An arginine on a loop of the target, an exonuclease from Alloscardovia, meets several acidic side chains of an 89-residue minibinder at once. Every structure and outcome here is computed, and no binding has been measured.

Target sequence, possibly one domain of the protein: MVRMTSLADTIQAIPVQSMDTALADSFILGFDTETTGTISGKDSIVSASLVLRYPHKDFTSDVTQSWVINPRMPMHPAASRVNGFTDEFLATHGANQVDSIHEISDIIIAAQLRNIPVLAYNAPFDIAMLNGDMHKIGLADVTTELRDRDTENFLTHTQRELLVLDPLVIDRAVSHRPGPRKLIDTTQYYGVYPHGEFHTALADTVATVDVMREIIRLHDDIASLELTNLMPRQRFWYEQWQTSFNEYLRSKNRPQIKGSWL

Starting binder: MELEELFEKFKDEEDAEEVFREFYEEHGDDYSSEDLIVKFGDYLDENSDLFSEKREYDILMALFDFLKKNYGDFDDEEFDALFQVLLYK

This is the structural model for those sequences.
Amino acid sequence: MVRMTSLADTIQAIPVQSMDTALADSFILGFDTETTGTISGKDSIVSASLVLRYPHKDFTSDVTQSWVINPRMPMHPAASRVNGFTDEFLATHGANQVDSIHEISDIIIAAQLRNIPVLAYNAPFDIAMLNGDMHKIGLADVTTELRDRDTENFLTHTQRELLVLDPLVIDRAVSHRPGPRKLIDTTQYYGVYPHGEFHTALADTVATVDVMREIIRLHDDIASLELTNLMPRQRFWYEQWQTSFNEYLRSKNRPQIKGSWL
Amino acid sequence: MELEELFEKFKDEEDAEEVFREFYEEHGDDYSSEDLIVKFGDYLDENSDLFSEKREYDILMALFDFLKKNYGDFDDEEFDALFQVLLYK
Repeated sequence: MVRMTSLADTIQAIPVQSMDTALADSFILGFDTETTGTISGKDSIVSASLVLRYPHKDFTSDVTQSWVINPRMPMHPAASRVNGFTDEFLATHGANQVDSIHEISDIIIAAQLRNIPVLAYNAPFDIAMLNGDMHKIGLADVTTELRDRDTENFLTHTQRELLVLDPLVIDRAVSHRPGPRKLIDTTQYYGVYPHGEFHTALADTVATVDVMREIIRLHDDIASLELTNLMPRQRFWYEQWQTSFNEYLRSKNRPQIKGSWL
Repeated sequence: MELEELFEKFKDEEDAEEVFREFYEEHGDDYSSEDLIVKFGDYLDENSDLFSEKREYDILMALFDFLKKNYGDFDDEEFDALFQVLLYK
């Protein structure tokens, strides 16, 4: 079946963005996954969606691609209950894992080479799951694969990192709300709802991009944030949140949250 | 009592460990750790507007401490991953 223009072809045609580009003027590549379980390297992606959002456009201009993937391993019962995927469905309708993970990672890397940030809600989770599946098929992690393809990195001796946008981290920094932060709670807070069929993985990815666009609309300091500053600002905001959250956990005699955002 | 009735106690009881201690006294090991995680995830989804992010985390920590103590099957990396999914996905 012939498609008009693929997501990959669309991204390949985009000129490389300057790292001085303001976030409000940037393309964004939304990314969301569903998995067999929760452990990167052991569990596998069973569904993924990629959503390319044009600057100053809404969802009606989005170019998208979605996958249902045969993980060739059983669903953890808890994950199956949460995401609705069954072993029978995935065996029957799931695409080849090797081909699918190559496609997903190649599209993300193509966007990264153009300085288009990849957006995911609680991004460390989805990136870790992607890296786990990449390793299973003989690839390095996505950052290493990106660096291997970035001729600019070689010439400048600059160690390239992923350009990531995480609405969970940003919402914590700008809304100052105490409430729950599952994706659905955050969409409700910003008044963002899936367009058309609610409850599809694609619709949830579009809603995540819409949350980020609403944050940009509401906060001039986020709108004007240059791409070169995305990673250090989100790391700083995560560390601030982690410090405050760990004070609360300590007051409850709880283990501390360890590690960094990315 | 039913699991759903147990989970309702989180609305009034600040000590999350006390709720799970009471559950264990009544039910022992009638439920698997996976059953508890799934059913509690469902409870949070259905009642997400009742608890702050900090309170949800506190309750989940109590659940996982309870599971580690009484079932012994999970390591810290598994719990950290489950926290991320149960709280944010």

That arginine is R254, and it pairs with the binder's E17, D58 and D65. Beside it, binder helix 4 lies against the target's F245 and Y248, while helix 5 runs past the target's T38 toward K182. Each mutant is made from the working design, the best so far, and compared with it.

## Mutant 1

Q: What do K54P and M61E, both in binder helix 4, do together?

A: The mutant scores below the working design and is set aside. K54 had rested on the target's F245 and Y248, and M61 on its R254 and P255. The new pose is too uncertain for contacts to be read. Proline may disturb the helix, but the swaps cannot be separated here.

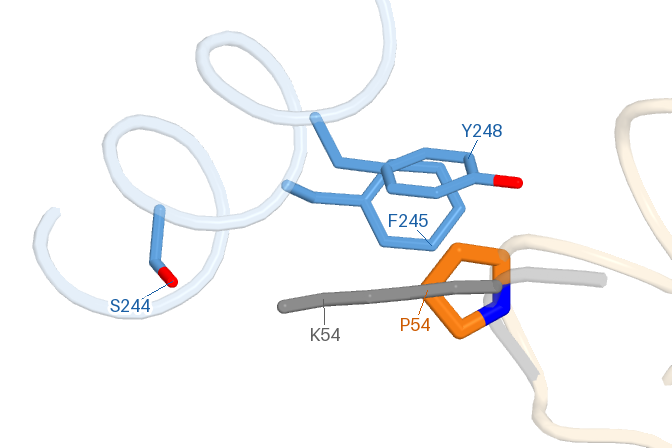
K54P near the target's S244, F245 and Y248, with the old side chain gray, the new one orange and target residues blue. These views use one predicted model apiece and draw its polar contacts as dashes; the text counts only contacts that most of the models share.

## Mutant 2

Q: How does the binder fare with E34D in helix 3 and K54E in helix 4?

A: It scores about level, so the working design stays. Either acid at 34 only grazes the target's H76 and P77. E54 lies on the target's F245 and Y248 as lysine did, suggesting that the side chain's carbon stem matters more than its charge.

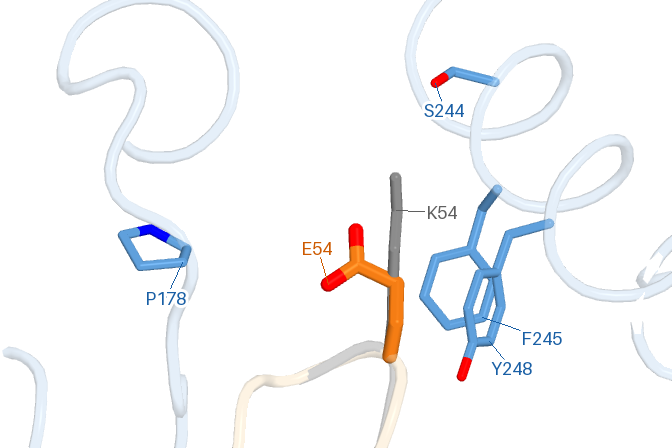
K54E with the target's P178, S244, F245 and Y248.

## Mutant 3

Q: What follows from R21E in helix 2, K54F in helix 4 and Q84N in helix 5?

A: This combination scores below the working design. Position 21 has no lasting target contact either way, and N84 retains the hydrogen bond to the target's N122. F54 extends its packing to the target's W241 and S244, but binder E53 leaves the target's F245 and binder E78 leaves its I39. The bulky ring may shift the fit, though no swap is isolated.

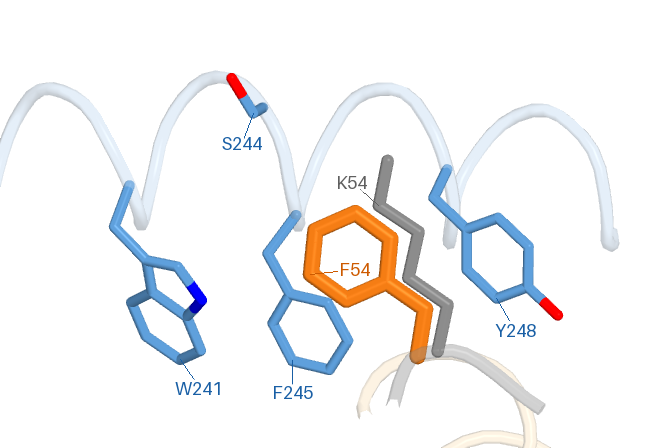
K54F with the target's W241, S244, F245 and Y248.

## Mutant 4

Q: What happens with E34A alone?

A: The score hardly moves, and the swap is not kept. Glutamate only brushed the target's H76 and P77, and alanine brushes its R81, so there seems little to lose in this pose.

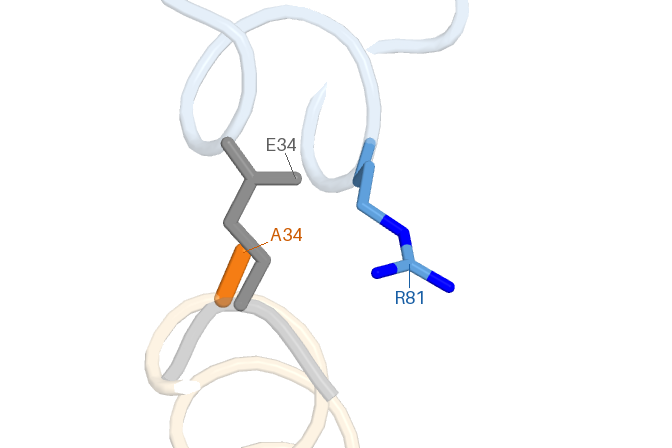
E34A near the target's R81, with the old binder laid onto the new pose.

## Mutant 5

Q: What does E17D, a shorter acid in helix 2, do?

A: It scores above the working design and is carried forward. Aspartate keeps the salt bridge to the target's R254, and binder V85 gains contact with the target's V82. A shorter, less flexible side chain may hold the arginine at a more favorable distance.

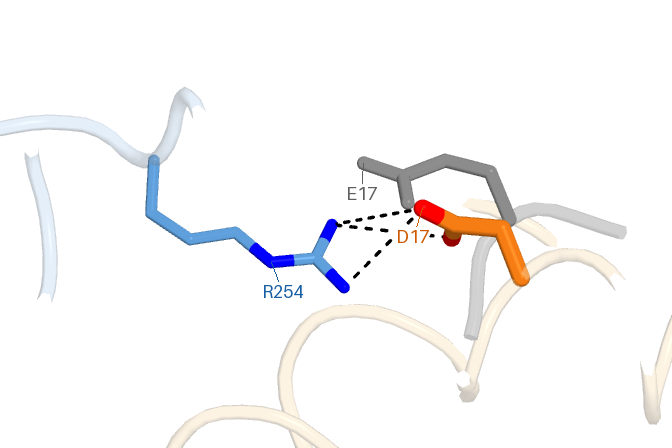
E17D with the target's R254.

## Mutant 6

Q: How do E25K in helix 2 and A81G and L82Q in helix 5 turn out?

A: Together they score above the working design, and all are kept. Position 25 stays off the target. A81 had packed against the target's T38 with a backbone hydrogen bond, whereas G81 scarcely reaches it. Q82 gives up leucine's packing on the target's A78 and makes its own backbone-mediated hydrogen bond with T38. Binder E34 also gains a bond to the backbone of the target's A78. This edge may suit polar contacts, but no single swap can take the credit.

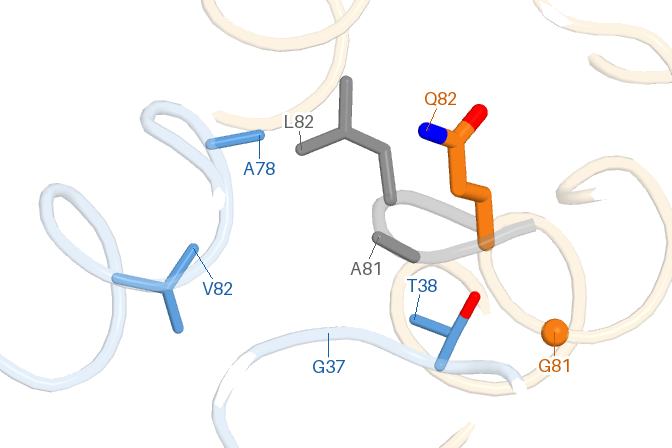
L82Q and A81G with the target's G37, T38, A78 and V82.

## Mutant 7

Q: What comes of the neighboring helix 4 swaps E56I and Y57R?

A: The mutant scores far below the working design. I56 sits on the target's P180 as glutamate did. Y57 had nestled among the target's F245, L249 and I257, whereas arginine trades L249 for W241 and brings positive charge close to the target's R172. Repulsion and the loss of a ring from this greasy patch are the likely causes, although I56 may contribute.

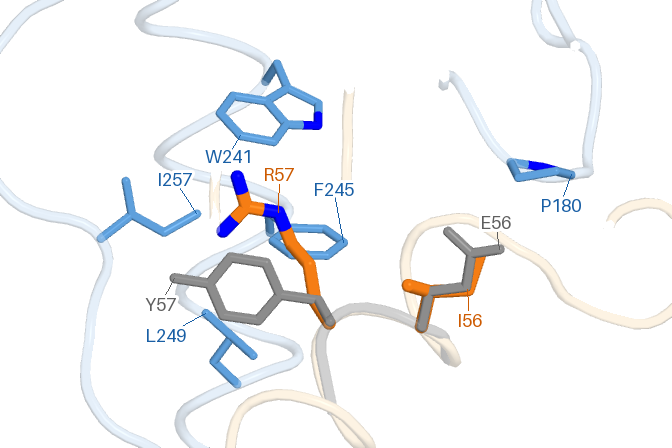
Y57R and E56I with the target's P180, W241, F245, L249 and I257.

## Mutant 8

Q: What about K54P with Q84N and the loop swap D75T?

A: It scores below the working design. P54 still touches the target's F245 and Y248, N84 still bonds to its N122, and T75 loses only a glancing contact with its K42. Just before helix 4, binder S52 slips off the target's P178. Proline cannot donate a backbone hydrogen bond and may distort this stretch, though Q84N was also in an earlier lower-scoring mutant.

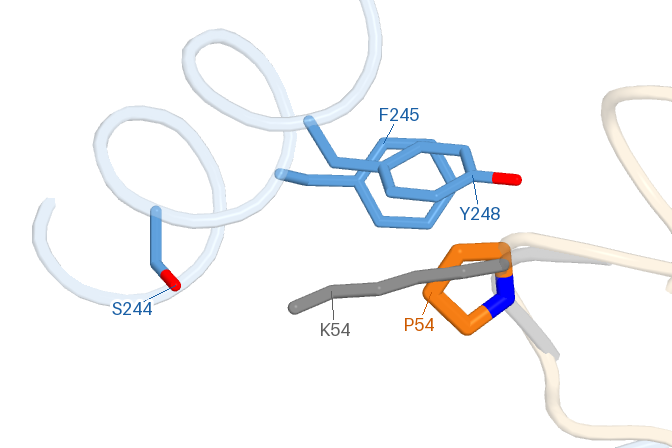
K54P with the target's S244, F245 and Y248.

## Mutant 9

Q: What is the effect of F10L in helix 1 and F40V in helix 3?

A: The pair scores above the working design and joins it. Neither position steadily touches the target before or after. Binder E78 moves its hydrogen bond from the target's H76 to T38, but the contacts do not explain the gain. Smaller hydrophobic side chains may alter the binder's internal packing.

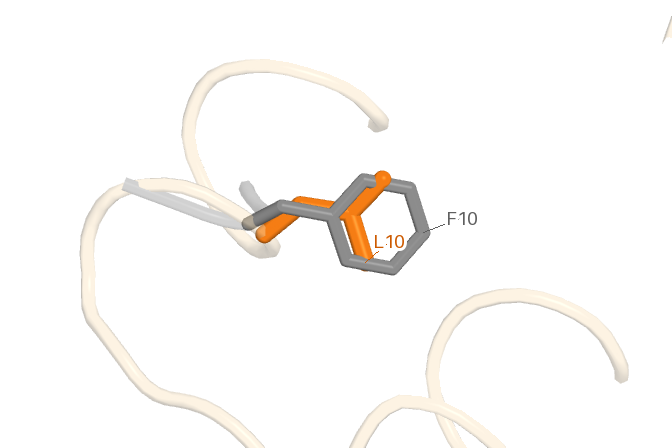
F10L, with no target residue close enough to draw.

## Mutant 10

Q: What does D58E, a longer acid in helix 4, do?

A: It scores below the working design. D58 lay against the target's Y248 and K252 and formed a salt bridge with R254. E58 still touches K252 and hydrogen-bonds to Y248, but the bridge is gone. The extra carbon apparently carries the charge away from the arginine.

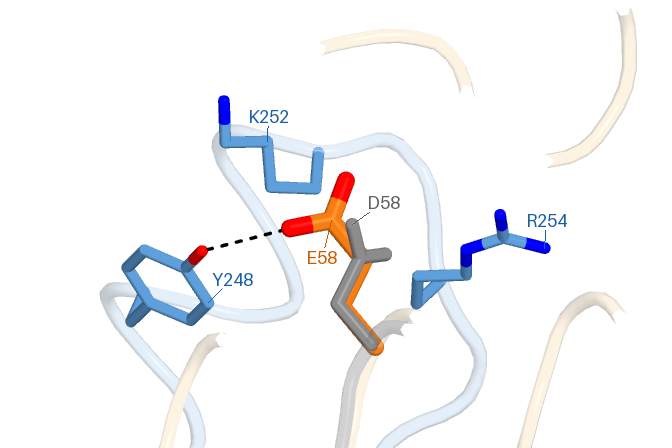
D58E with the target's Y248, K252 and R254.

## Mutant 11

Q: How does M61E fare by itself?

A: It scores much the same and is not adopted. Glutamate leans on the target's R254 as methionine did, without forming a salt bridge, while binder D65 loses its bridge there. Another acid seems to add nothing. This tolerance points toward K54P as the trouble in mutant 1, although the background has changed.

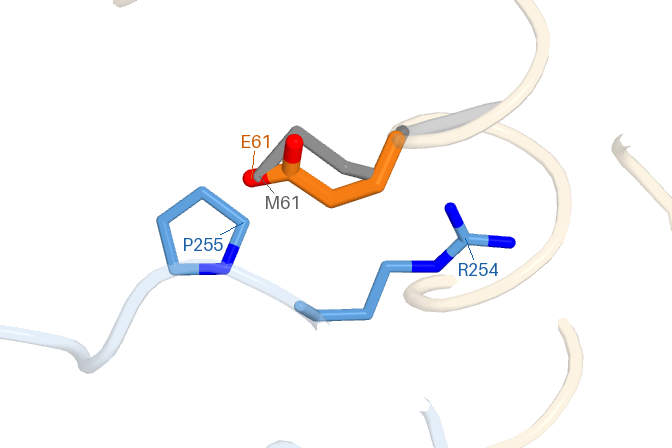
M61E with the target's R254 and P255.

## Mutant 12

Q: What happens when E34A is paired with F66E in helix 4?

A: The result scores below the working design. E34 now has a salt bridge with the target's R81, which alanine gives up, though binder D35 takes it over. Position 66 has no steady target contact, so a charge in place of phenylalanine may unsettle the binder's own core. E34A was harmless earlier, but had no bridge to lose then.

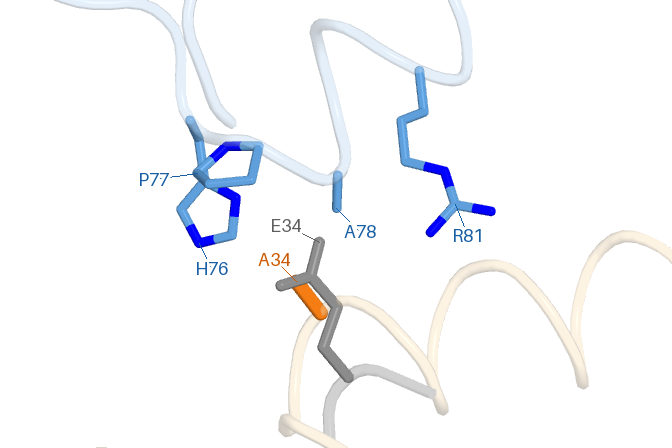
E34A with the target's H76, P77, A78 and R81.

## Mutant 13

Q: Where do L44V in helix 3 and K54P and R55E in helix 4 lead?

A: They score far below the working design. Position 44 stays off the target, and P54 keeps the packing on the target's F245 and Y248. E55 removes a like-charge encounter with the target's K252, which ought to help. However, binder D58 leaves the target's Y248, and binder E77 loses its bridge to the target's K42. Proline is again a suspect, though the other swaps may deepen the drop.

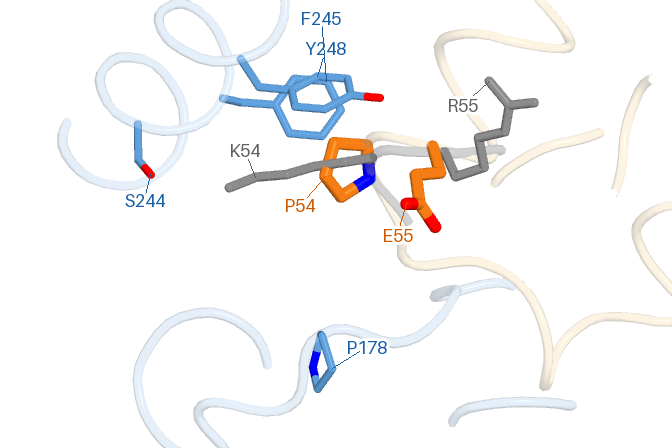
K54P and R55E with the target's P178, S244, F245 and Y248.

## Mutant 14

Q: What results from S48G in helix 3, K54E in helix 4 and F83P in helix 5?

A: This mutant scores below the working design. Glycine lacks the hydroxyl of S48, and the hydrogen bond to the target's D185 disappears. E54 keeps its packing and was tolerated before. Position 83 makes no steady target contact, but proline could bend helix 5. S48G and F83P are therefore the likelier causes.

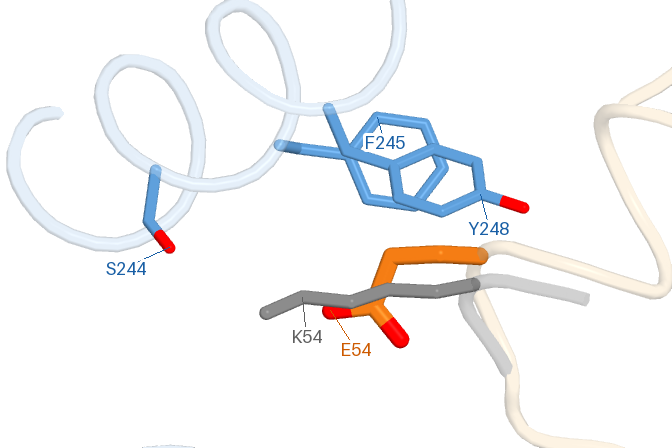
K54E with the target's S244, F245 and Y248.

## Mutant 15

Q: What do V38A and D45E, both in helix 3, change?

A: The score is essentially unchanged, and the working design stands. A38 still touches the target's R81. E45 lies against the target's K182 without aspartate's salt bridge, suggesting that this charge pair is not decisive.

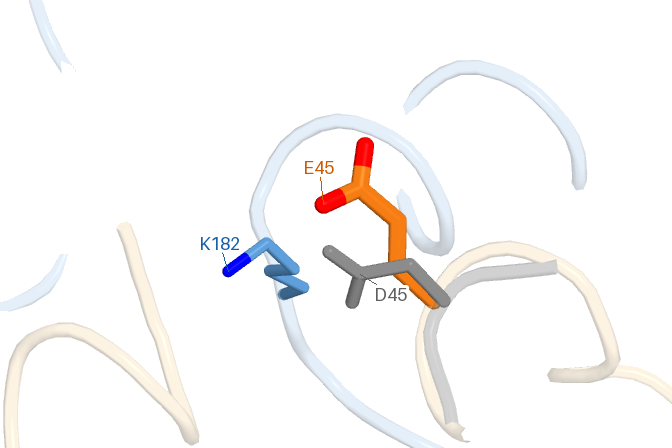
D45E with the target's K182.

## What the target wants

The best design is mutant 9, carrying F10L, E17D, E25K, F40V, A81G and L82Q. It scores far above the start, and its predicted interface is confident.

Final binder: MELEELFEKLKDEEDADEVFREFYKEHGDDYSSEDLIVKVGDYLDENSDLFSEKREYDILMALFDFLKKNYGDFDDEEFDGQFQVLLYK

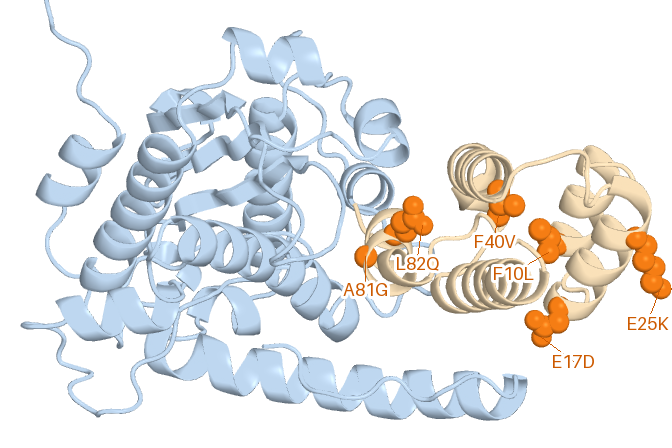
The final complex, with the target pale blue, the binder pale orange and side chains that differ from the start as orange spheres.

The predictions favor short acids around the target's R254, with aspartate preferred to glutamate at binder positions 17 and 58. They favor keeping Y57 on the target's F245, L249 and I257, and a lysine or glutamate at 54 to lie across F245 and Y248. Binder S48 is worth keeping opposite the target's D185, though it was never swapped alone.

Other modelled anchors were never swapped. Binder E53 pairs with the target's R172 and R181, L87 and Y88 make backbone hydrogen bonds with its K182 and L183, and K89 pairs with its D32 and D126. Here the model suggests matching charges and preserving the backbone.

The predictions argue against proline in the contacting helices, positive charge at 57 and, less certainly, a bulky ring at 54 or a charge at 66. Positions away from the target also deserve attention, since smaller hydrophobic residues at 10 and 40 together improve predicted binding.